Nanobody mutations against competence protein ComFB

The target is competence protein ComFB from Eubacteriales.

Target sequence: MNKILHNLMEDLVIKQIDHIVDSFNCCKCEQCRLDIASYALNRLPAKYVVTTQGELITRLDSLDLQFETNVTTAITQGIILVGNNPRHEEFDN

Starting nanobody, numbered sequentially along the chain: QGQLVESGGGLVQPGGSLRLSCADAGSNFGIHVTAWYRQAPGKERELVARIIFGDSTGYADFVKGRFTISRDNAKSTLYLQMNSLKPEDTAMYYCARLVISDPGHVDYWGQGTRVTVSA

A model of the two together, with the target as the first chain:
């Protein structure tokens, strides 16, 4: 049995950024996406689990609305702060 | 300081419809996460639907396509269209503005509007 220790919040944040970032007028480069993720993760509780890879994917697909909303809220603030103040010269790309 | 005012609640029969409204006098309405919560007697408040900046929406599983959240940023108003109402939808419905700098926390609650679905 191949168990892993993983912070489920990292996957949730990345997945949700990819889901909502196209709705915003902001830089979507990898550096900005990671800065948004970093901002959001530092404002959300960690969610460490011990699970298999297959169970991890299943857990990501079945989270309730309140939890998803909390993650989305943190990402929204990150997009506002990071997206309006990129740390690189490629914003116009 | 913002203030949320709900309206549109009432008594309806099962299968009926109601449209709830929530006026927000606060600034920057369009950049906030806003939501409808409900609280049935003896239960905790639960999130029904939310809408975020950019108009992405989310719904609780118990909605099952019966409710639609929307907003009009020009009027600073949040809406909840409720169709195919069931007795278990009976609750006090609250609109809420969420604290985007502190996820999971509500900045403002409205006073609520009662929805009663009589059997």
């Amino acid at each position: 049995m191949n168990k892993i220790l993983h912070n489920l919040m990292e996957d949730l944040v990345i997945k949700q950024i990819d889901h909502i970032v196209d709705s915003f007028n902001c830089c979507k480069c990898e550096q900005c996406r990671l800065d948004i993720a970093s901002y959001a993760l530092n404002r959300l509780p960690a969610k460490y689990v011990v699970t298999t890879q297959g169970e991890l994917i299943t857990r990501l697909d079945s989270l309730d609305l309140q939890f998803e909303t909390n993650v989305t809220t943190a990402i929204t603030q990150g997009i506002i702060l990071v997206g309006n103040n990129p740390r690189h010269e490629e914003f116009d790309n | 300081q913002g203030q949320l005012v709900e309206s549109g609640g009432g008594l309806v029969q099962p299968g009926g419809s109601l449209r709830l409204s929530c006026a927000d006098a606060g600034s920057n309405f369009g950049i906030h996460v806003t939501a409808w919560y409900r609280q049935a007697p003896g239960k905790e408040r639960e999130l029904v639907a939310r809408i975020i900046f950019g108009d992405s929406t989310g719904y609780a599983d118990f909605v099952k396509g019966r409710f639609t959240i929307s907003r009009d940023n020009a009027k600073s108003t949040l809406y909840l269209q409720m169709n195919s109402l069931k007795p278990e939808d009976t609750a006090m419905y609250y609109c809420a503005r969420l604290v985007i700098s502190d996820p999971g926390h509500v900045d403002y609650w409205g006073q609520g509007t009662r929805v009663t679905v009589s059997a």

All structures and binding outcomes described here are a model's predictions, not measurements.

1. The starting nanobody is the first baseline. How does it fare with isoleucine in place of Val33 in CDR1, and leucine in place of both Ile52 and Gly54 in CDR2? Result: Predicted binding is reduced. The model cannot place either nanobody reliably on the target, so there are no contacts to explain the loss. The mutations are dropped.

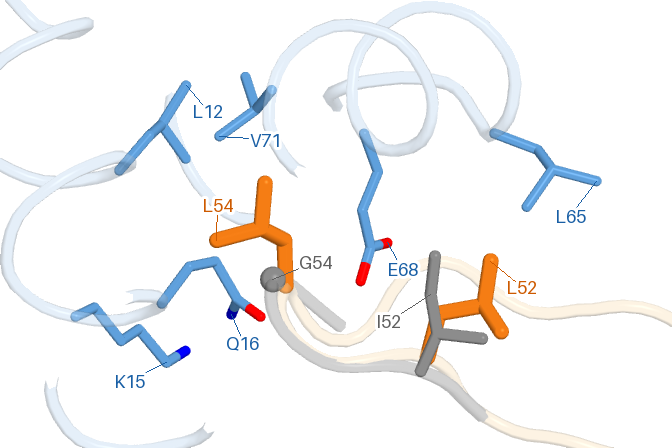
Leucine in place of Ile52 and Gly54, with the old binder laid onto the new pose, showing old side chains in gray, new ones in orange and target residues, including Gln16, Leu65 and Glu68, in blue. Only one of the repeated predictions is pictured each time, with dashes for its possible hydrogen bonds; a bond that most other predictions lack is treated as absent in the text.

2. What happens when the binder has valine in place of Ile31 in CDR1, leucine in place of Arg50 in CDR2 and asparagine in place of Ile100 in CDR3? Result: This mutant is less likely to bind, by the model. It gives up a positive charge and some hydrophobic surface in CDR1 and CDR3, but without a trustworthy pose no single mutation can be blamed. The baseline stays.

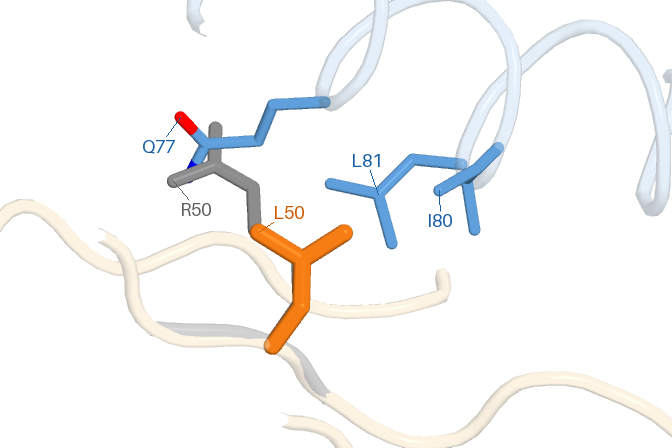
Leucine in place of Arg50, with the old binder laid onto the new pose and target Gln77, Ile80 and Leu81 drawn.

3. What is the effect of glycine in place of Phe53 in CDR2, together with tyrosine in place of Pro103 and threonine in place of Gly104 in CDR3? Result: Predicted binding is essentially unchanged. Exchanging glycines and prolines can alter a loop's flexibility, yet the binder's position remains uncertain. The starting design is kept.

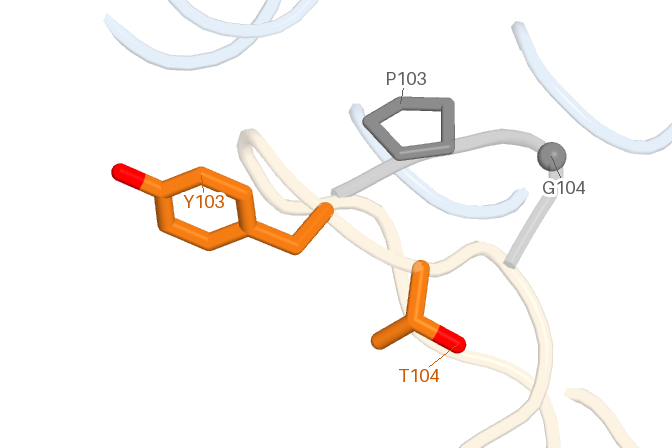
Tyrosine in place of Pro103 and threonine in place of Gly104, with the old binder laid onto the new pose and no target residue close enough to draw.

4. How does the binder respond to tyrosine in place of Ile52 and phenylalanine in place of Gly58 in CDR2, plus serine in place of Gly104 in CDR3? Result: Predicted binding is weaker. Two added aromatic rings bring no dependable pose, so the cause cannot be traced to contacts. None of these mutations is retained.

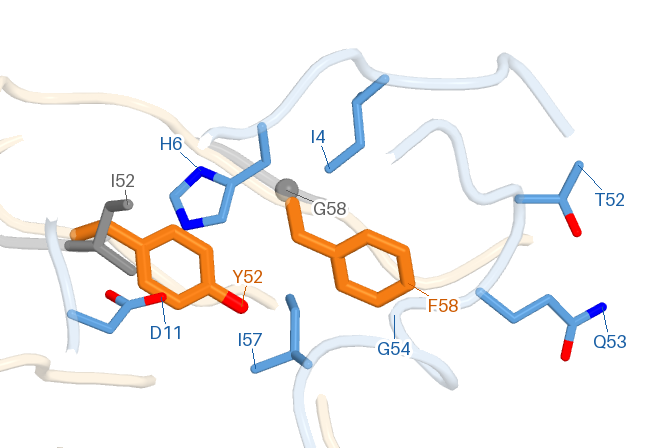
Tyrosine in place of Ile52 and phenylalanine in place of Gly58, with the old binder laid onto the new pose near target residues including His6, Asp11 and Gln53.

5. What does glycine in place of Asp102 in CDR3 do on its own? Result: Predicted binding is improved. The model now settles on a pose, although Gly102 makes no consistent contact with the target. The benefit is probably indirect: removing a negative charge or freeing the backbone may let nearby binder residues fit. This mutant becomes the baseline.

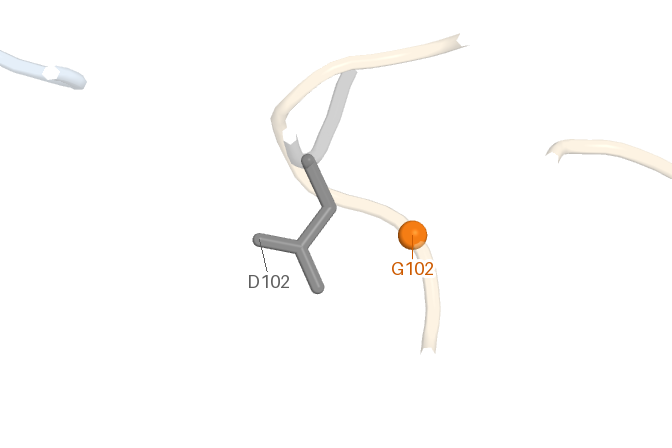
Glycine in place of Asp102, with no target residue near enough to be shown.

6. On this baseline, what comes of glycine in place of Phe53 in CDR2? Result: The model finds the mutant about as likely to bind. The phenyl ring rests against target Ser23 and Phe24, whereas glycine only grazes them. That packing seems to add little, or added loop flexibility makes up for its loss. The baseline keeps Phe53.

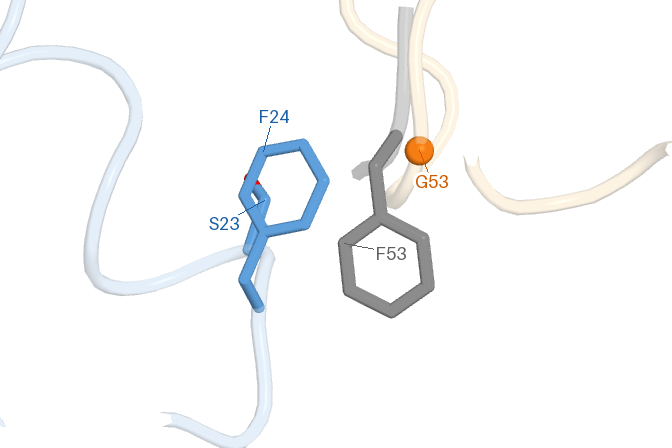
Glycine in place of Phe53, beside target Ser23 and Phe24.

7. What follows from leucine in place of Ile31 in CDR1? Result: Predicted binding stays about the same. Ile31 packs against target Ile80, while leucine, equal in size but branched differently, only brushes target Thr76 and Ile80. A snug fit here therefore appears to matter little. The mutation is not carried forward.

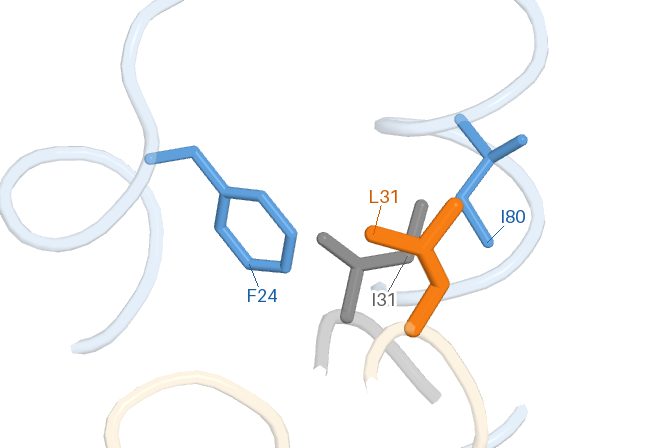
Leucine in place of Ile31, with target Phe24 and Ile80.

8. How does a mutant with tyrosine in place of Phe53 in CDR2 compare? Result: There is no appreciable change in predicted binding. Both rings lie against target Ser23 and Phe24, and the added hydroxyl finds no hydrogen bond to the target. Since glycine fares similarly, this position seems tolerant of very different sizes. The baseline stands.

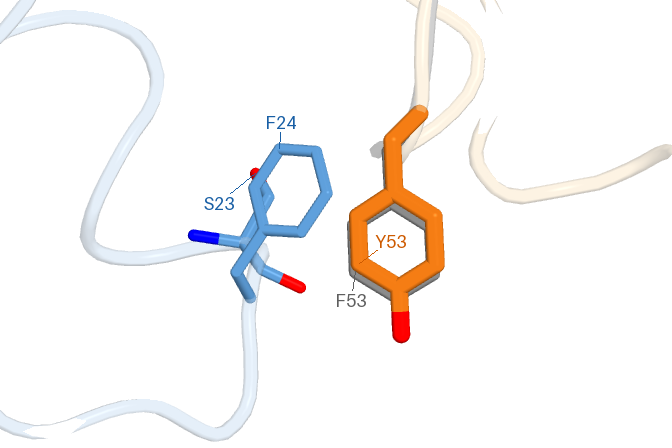
Tyrosine in place of Phe53, next to target Ser23 and Phe24.

9. What happens with tryptophan in place of Ile100 in CDR3? Result: Predicted binding is reduced. Ile100 packs against target Arg43, Leu44, Asn70 and Ala74, and its backbone hydrogen-bonds to target Gln77. Tryptophan adds a hydrogen bond to the Arg43 backbone but loses the Asn70 packing and the Gln77 bond, while binder Val33 comes away from target Thr73. The large ring probably cannot seat itself without disturbing its surroundings, and Ile100 stays.

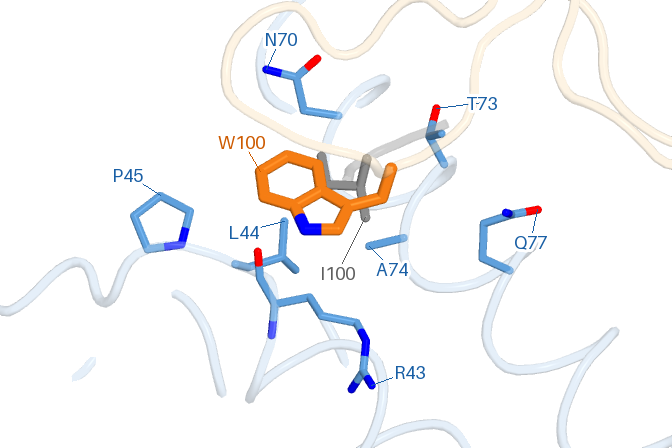
Tryptophan in place of Ile100, among target residues including Arg43, Asn70, Ala74 and Gln77.

10. What is the outcome of valine in place of Ile31 and histidine in place of Val33 in CDR1, with lysine in place of Arg50 in CDR2? Result: The mutant is far less likely to bind, by the model, and has no reliable pose. In the baseline, Ile31 meets target Ile80, Val33 lies against target Thr73 and Thr76, and Arg50 forms a salt bridge with target Glu68 while packing against Thr69. Histidine may crowd the threonines, and lysine may lack arginine's reach, but these effects cannot be separated. All three mutations are discarded.

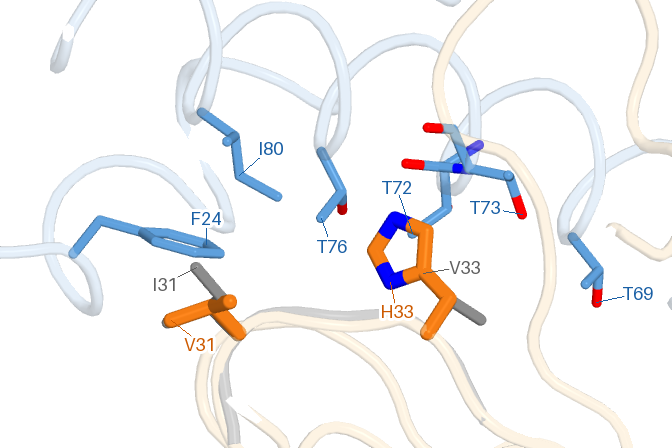
Histidine in place of Val33 and valine in place of Ile31, with the mutant laid onto the earlier pose near target Thr73, Thr76 and Ile80.

11. What about leucine in place of Ile31 and alanine in place of Val33 in CDR1, plus lysine in place of Gly54 in CDR2? Result: Predicted binding is weaker. Leu31 has no lasting target contact, Ala33 keeps target Thr73 but not Thr76, and Lys54, like glycine, only skims target Ser23. At target Thr69, binder Arg50 gains a hydrogen bond while framework Leu47 loses its packing. Thinner hydrophobic contact is a plausible cause, though no mutation is singled out. The baseline holds.

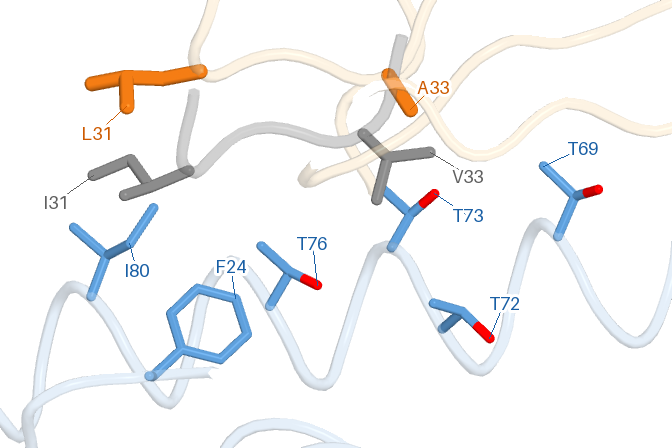
Alanine in place of Val33 and leucine in place of Ile31, with target residues including Thr73, Thr76 and Ile80.

12. How does the binder fare with tryptophan in place of Ile52 in CDR2? Result: Predicted binding is greatly reduced. Ile52 sits against Thr72 on a target helix, and with tryptophan there the model can no longer position the binder with confidence. The likely reason is too little room for a rigid double ring. The mutation is dropped.

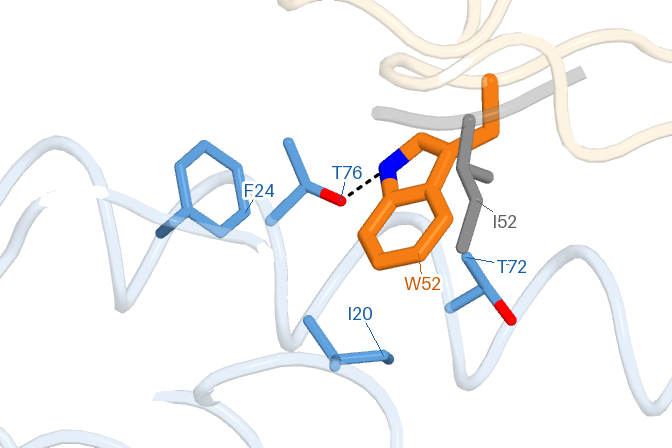
Tryptophan in place of Ile52, with target Ile20, Phe24, Thr72 and Thr76.

13. What comes of alanine in place of Ile52 and glycine in place of Phe53 in CDR2, along with asparagine in place of His105 in CDR3? Result: Predicted binding is stronger. His105 hardly reaches target Asn70, whereas Asn105, whose amide can both donate and accept, hydrogen-bonds to it. In CDR2, packing gives way to light contact, between Ala52 and target Thr72 and between Gly53 and target Ser23 and Phe24. Gly53 alone is neutral in mutant 6, so the gain may come from the new bond, a less crowded CDR2 or both. All three mutations enter the baseline.

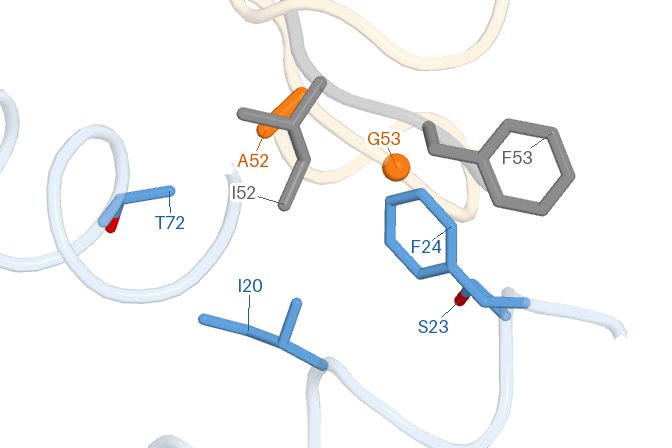
Glycine in place of Phe53 and alanine in place of Ile52, near target Ile20, Ser23, Phe24 and Thr72.

14. What does lysine in place of Gly54 in CDR2 do as a single mutation? Result: The model rates this mutant more likely to bind. Gly54 has only glancing contact with target Ser23, but Lys54 forms a backbone-to-backbone hydrogen bond with it. Binder Asp55 gains a hydrogen bond to the same serine and binder Ser56 packs against target Ile20, although binder Ile31 loses its packing with target Phe24. Lysine seems to act through the shape of the loop, as it forms no salt bridge with the target. Its different showing in mutant 11 may reflect the accompanying mutations or the bulkier CDR2 there. Lys54 joins the baseline.

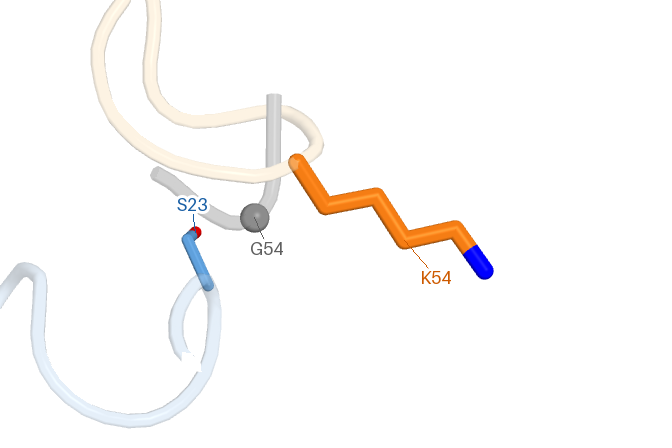
Lysine in place of Gly54 beside target Ser23, with the old binder laid onto the new pose.

15. What is the effect of threonine in place of Arg50 and valine in place of Tyr59 in CDR2, with glutamine in place of Ile100 in CDR3? Result: Predicted binding is much weaker. Thr50 still meets target Thr69 but, being uncharged, loses the salt bridge to Glu68. Gln100 keeps target Arg43 and Ala74 and bonds to the Arg43 backbone, yet gives up packing with Asn70 and Thr73 and the bond to Gln77. Val59, like tyrosine, scarcely contacts target Leu65. Binder Ala52 gains target Phe24, while binder Val33 loses Thr73. The losses at positions 50 and 100 are the likeliest causes, in unknown shares, and the baseline is kept.

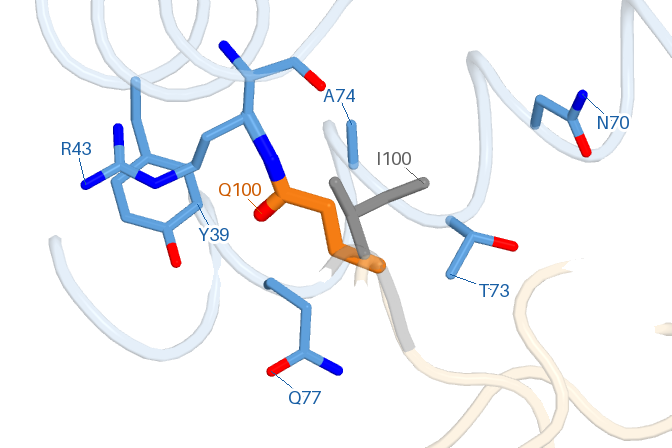
Glutamine in place of Ile100, among target residues including Arg43, Asn70, Thr73 and Gln77.

16. How does the binder respond to proline in place of Val33 in CDR1? Result: Predicted binding is reduced. Valine spans target Thr72, Thr73 and Thr76, while proline misses Thr72. Binder Arg50 picks up that threonine, but binder Ser56 loses target Ile20 and binder Ile100 loses target Asn70. With changes in all three loops, proline's constrained ring may be shifting how the whole binder sits. Val33 remains.

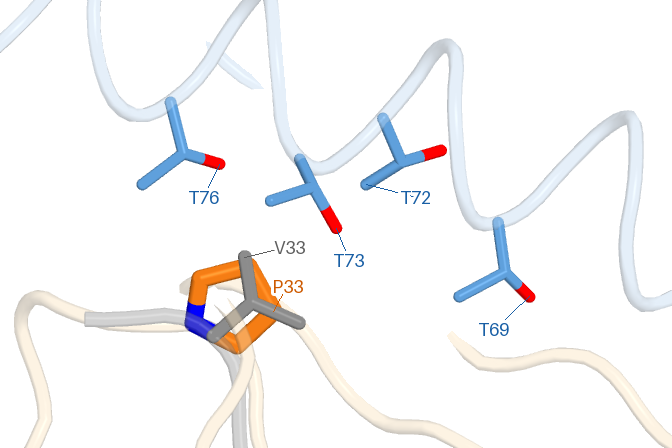
Proline in place of Val33, facing target Thr69, Thr72, Thr73 and Thr76.

17. What happens with serine in place of Lys54 in CDR2? Result: By the model, the mutant is far less likely to bind. Ser54 merely brushes target Ile20 and Ser23, and the backbone bond to Ser23 disappears. Binder Asp55 also loses its bond to that serine, and binder Ser56 its packing against Ile20. Serine has the same backbone groups as lysine, so the longer, charged side chain presumably helps position the loop, though the contacts do not show how. Lys54 is retained.

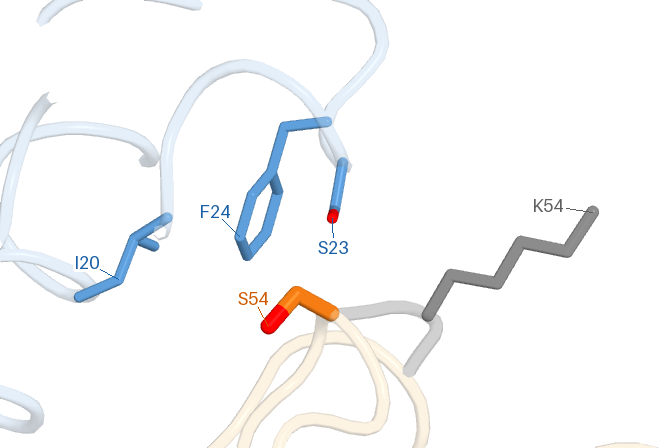
Serine in place of Lys54, with target Ile20, Ser23 and Phe24.

The best design overall is mutant 14, which carries alanine in place of Ile52, glycine in place of Phe53, lysine in place of Gly54, glycine in place of Asp102 and asparagine in place of His105. Its predicted binding is far stronger than that of the starting nanobody, though the model is only moderately confident of the interface.

Final sequence: QGQLVESGGGLVQPGGSLRLSCADAGSNFGIHVTAWYRQAPGKERELVARIAGKDSTGYADFVKGRFTISRDNAKSTLYLQMNSLKPEDTAMYYCARLVISGPGNVDYWGQGTRVTVSA

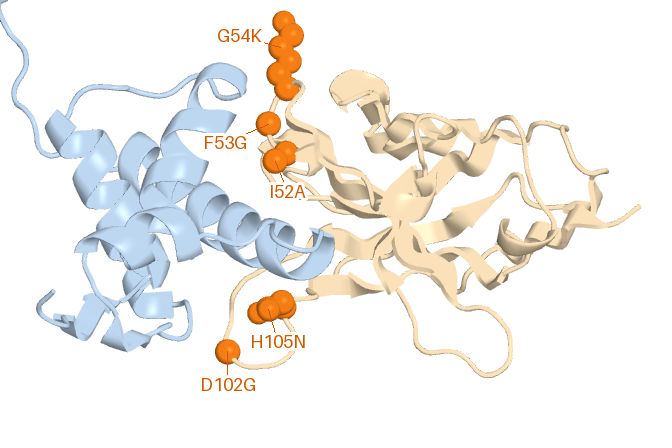
The whole final complex, with the target in pale blue, the binder in pale orange and side chains that differ from the start as orange spheres.

Against ComFB, the predictions favor a binder that covers the helical stretch from target Leu65 to Ile80 with medium-sized aliphatic side chains, which suit the methyl groups of its threonines and alanine. Binder Val33 lies across target Thr72, Thr73 and Thr76, and binder Ile100 fits among target Arg43, Asn70, Thr73 and Ala74 while its backbone bonds to Gln77. Binder Ile31, Leu47 and Leu98 extend this surface, although the two leucines are untested.

The favored polar contacts are binder Arg50 with target Glu68 and binder Asn105 with target Asn70, neither tested in isolation. The model also prefers glycine to aspartate at binder position 102, and a CDR2 with small residues at 52 and 53 followed by Lys54, in which Lys54, Asp55 and Ser56 all hydrogen-bond to target Ser23. Position 53 accepts glycine or an aromatic ring, at least before Lys54 is present, and position 31 tolerates leucine.

The predictions argue against tryptophan at binder positions 52 and 100, proline at 33, and serine or glycine in place of Lys54. Less directly, they also disfavor replacing Arg50, changing the size of Val33 or putting a polar side chain in place of Ile100.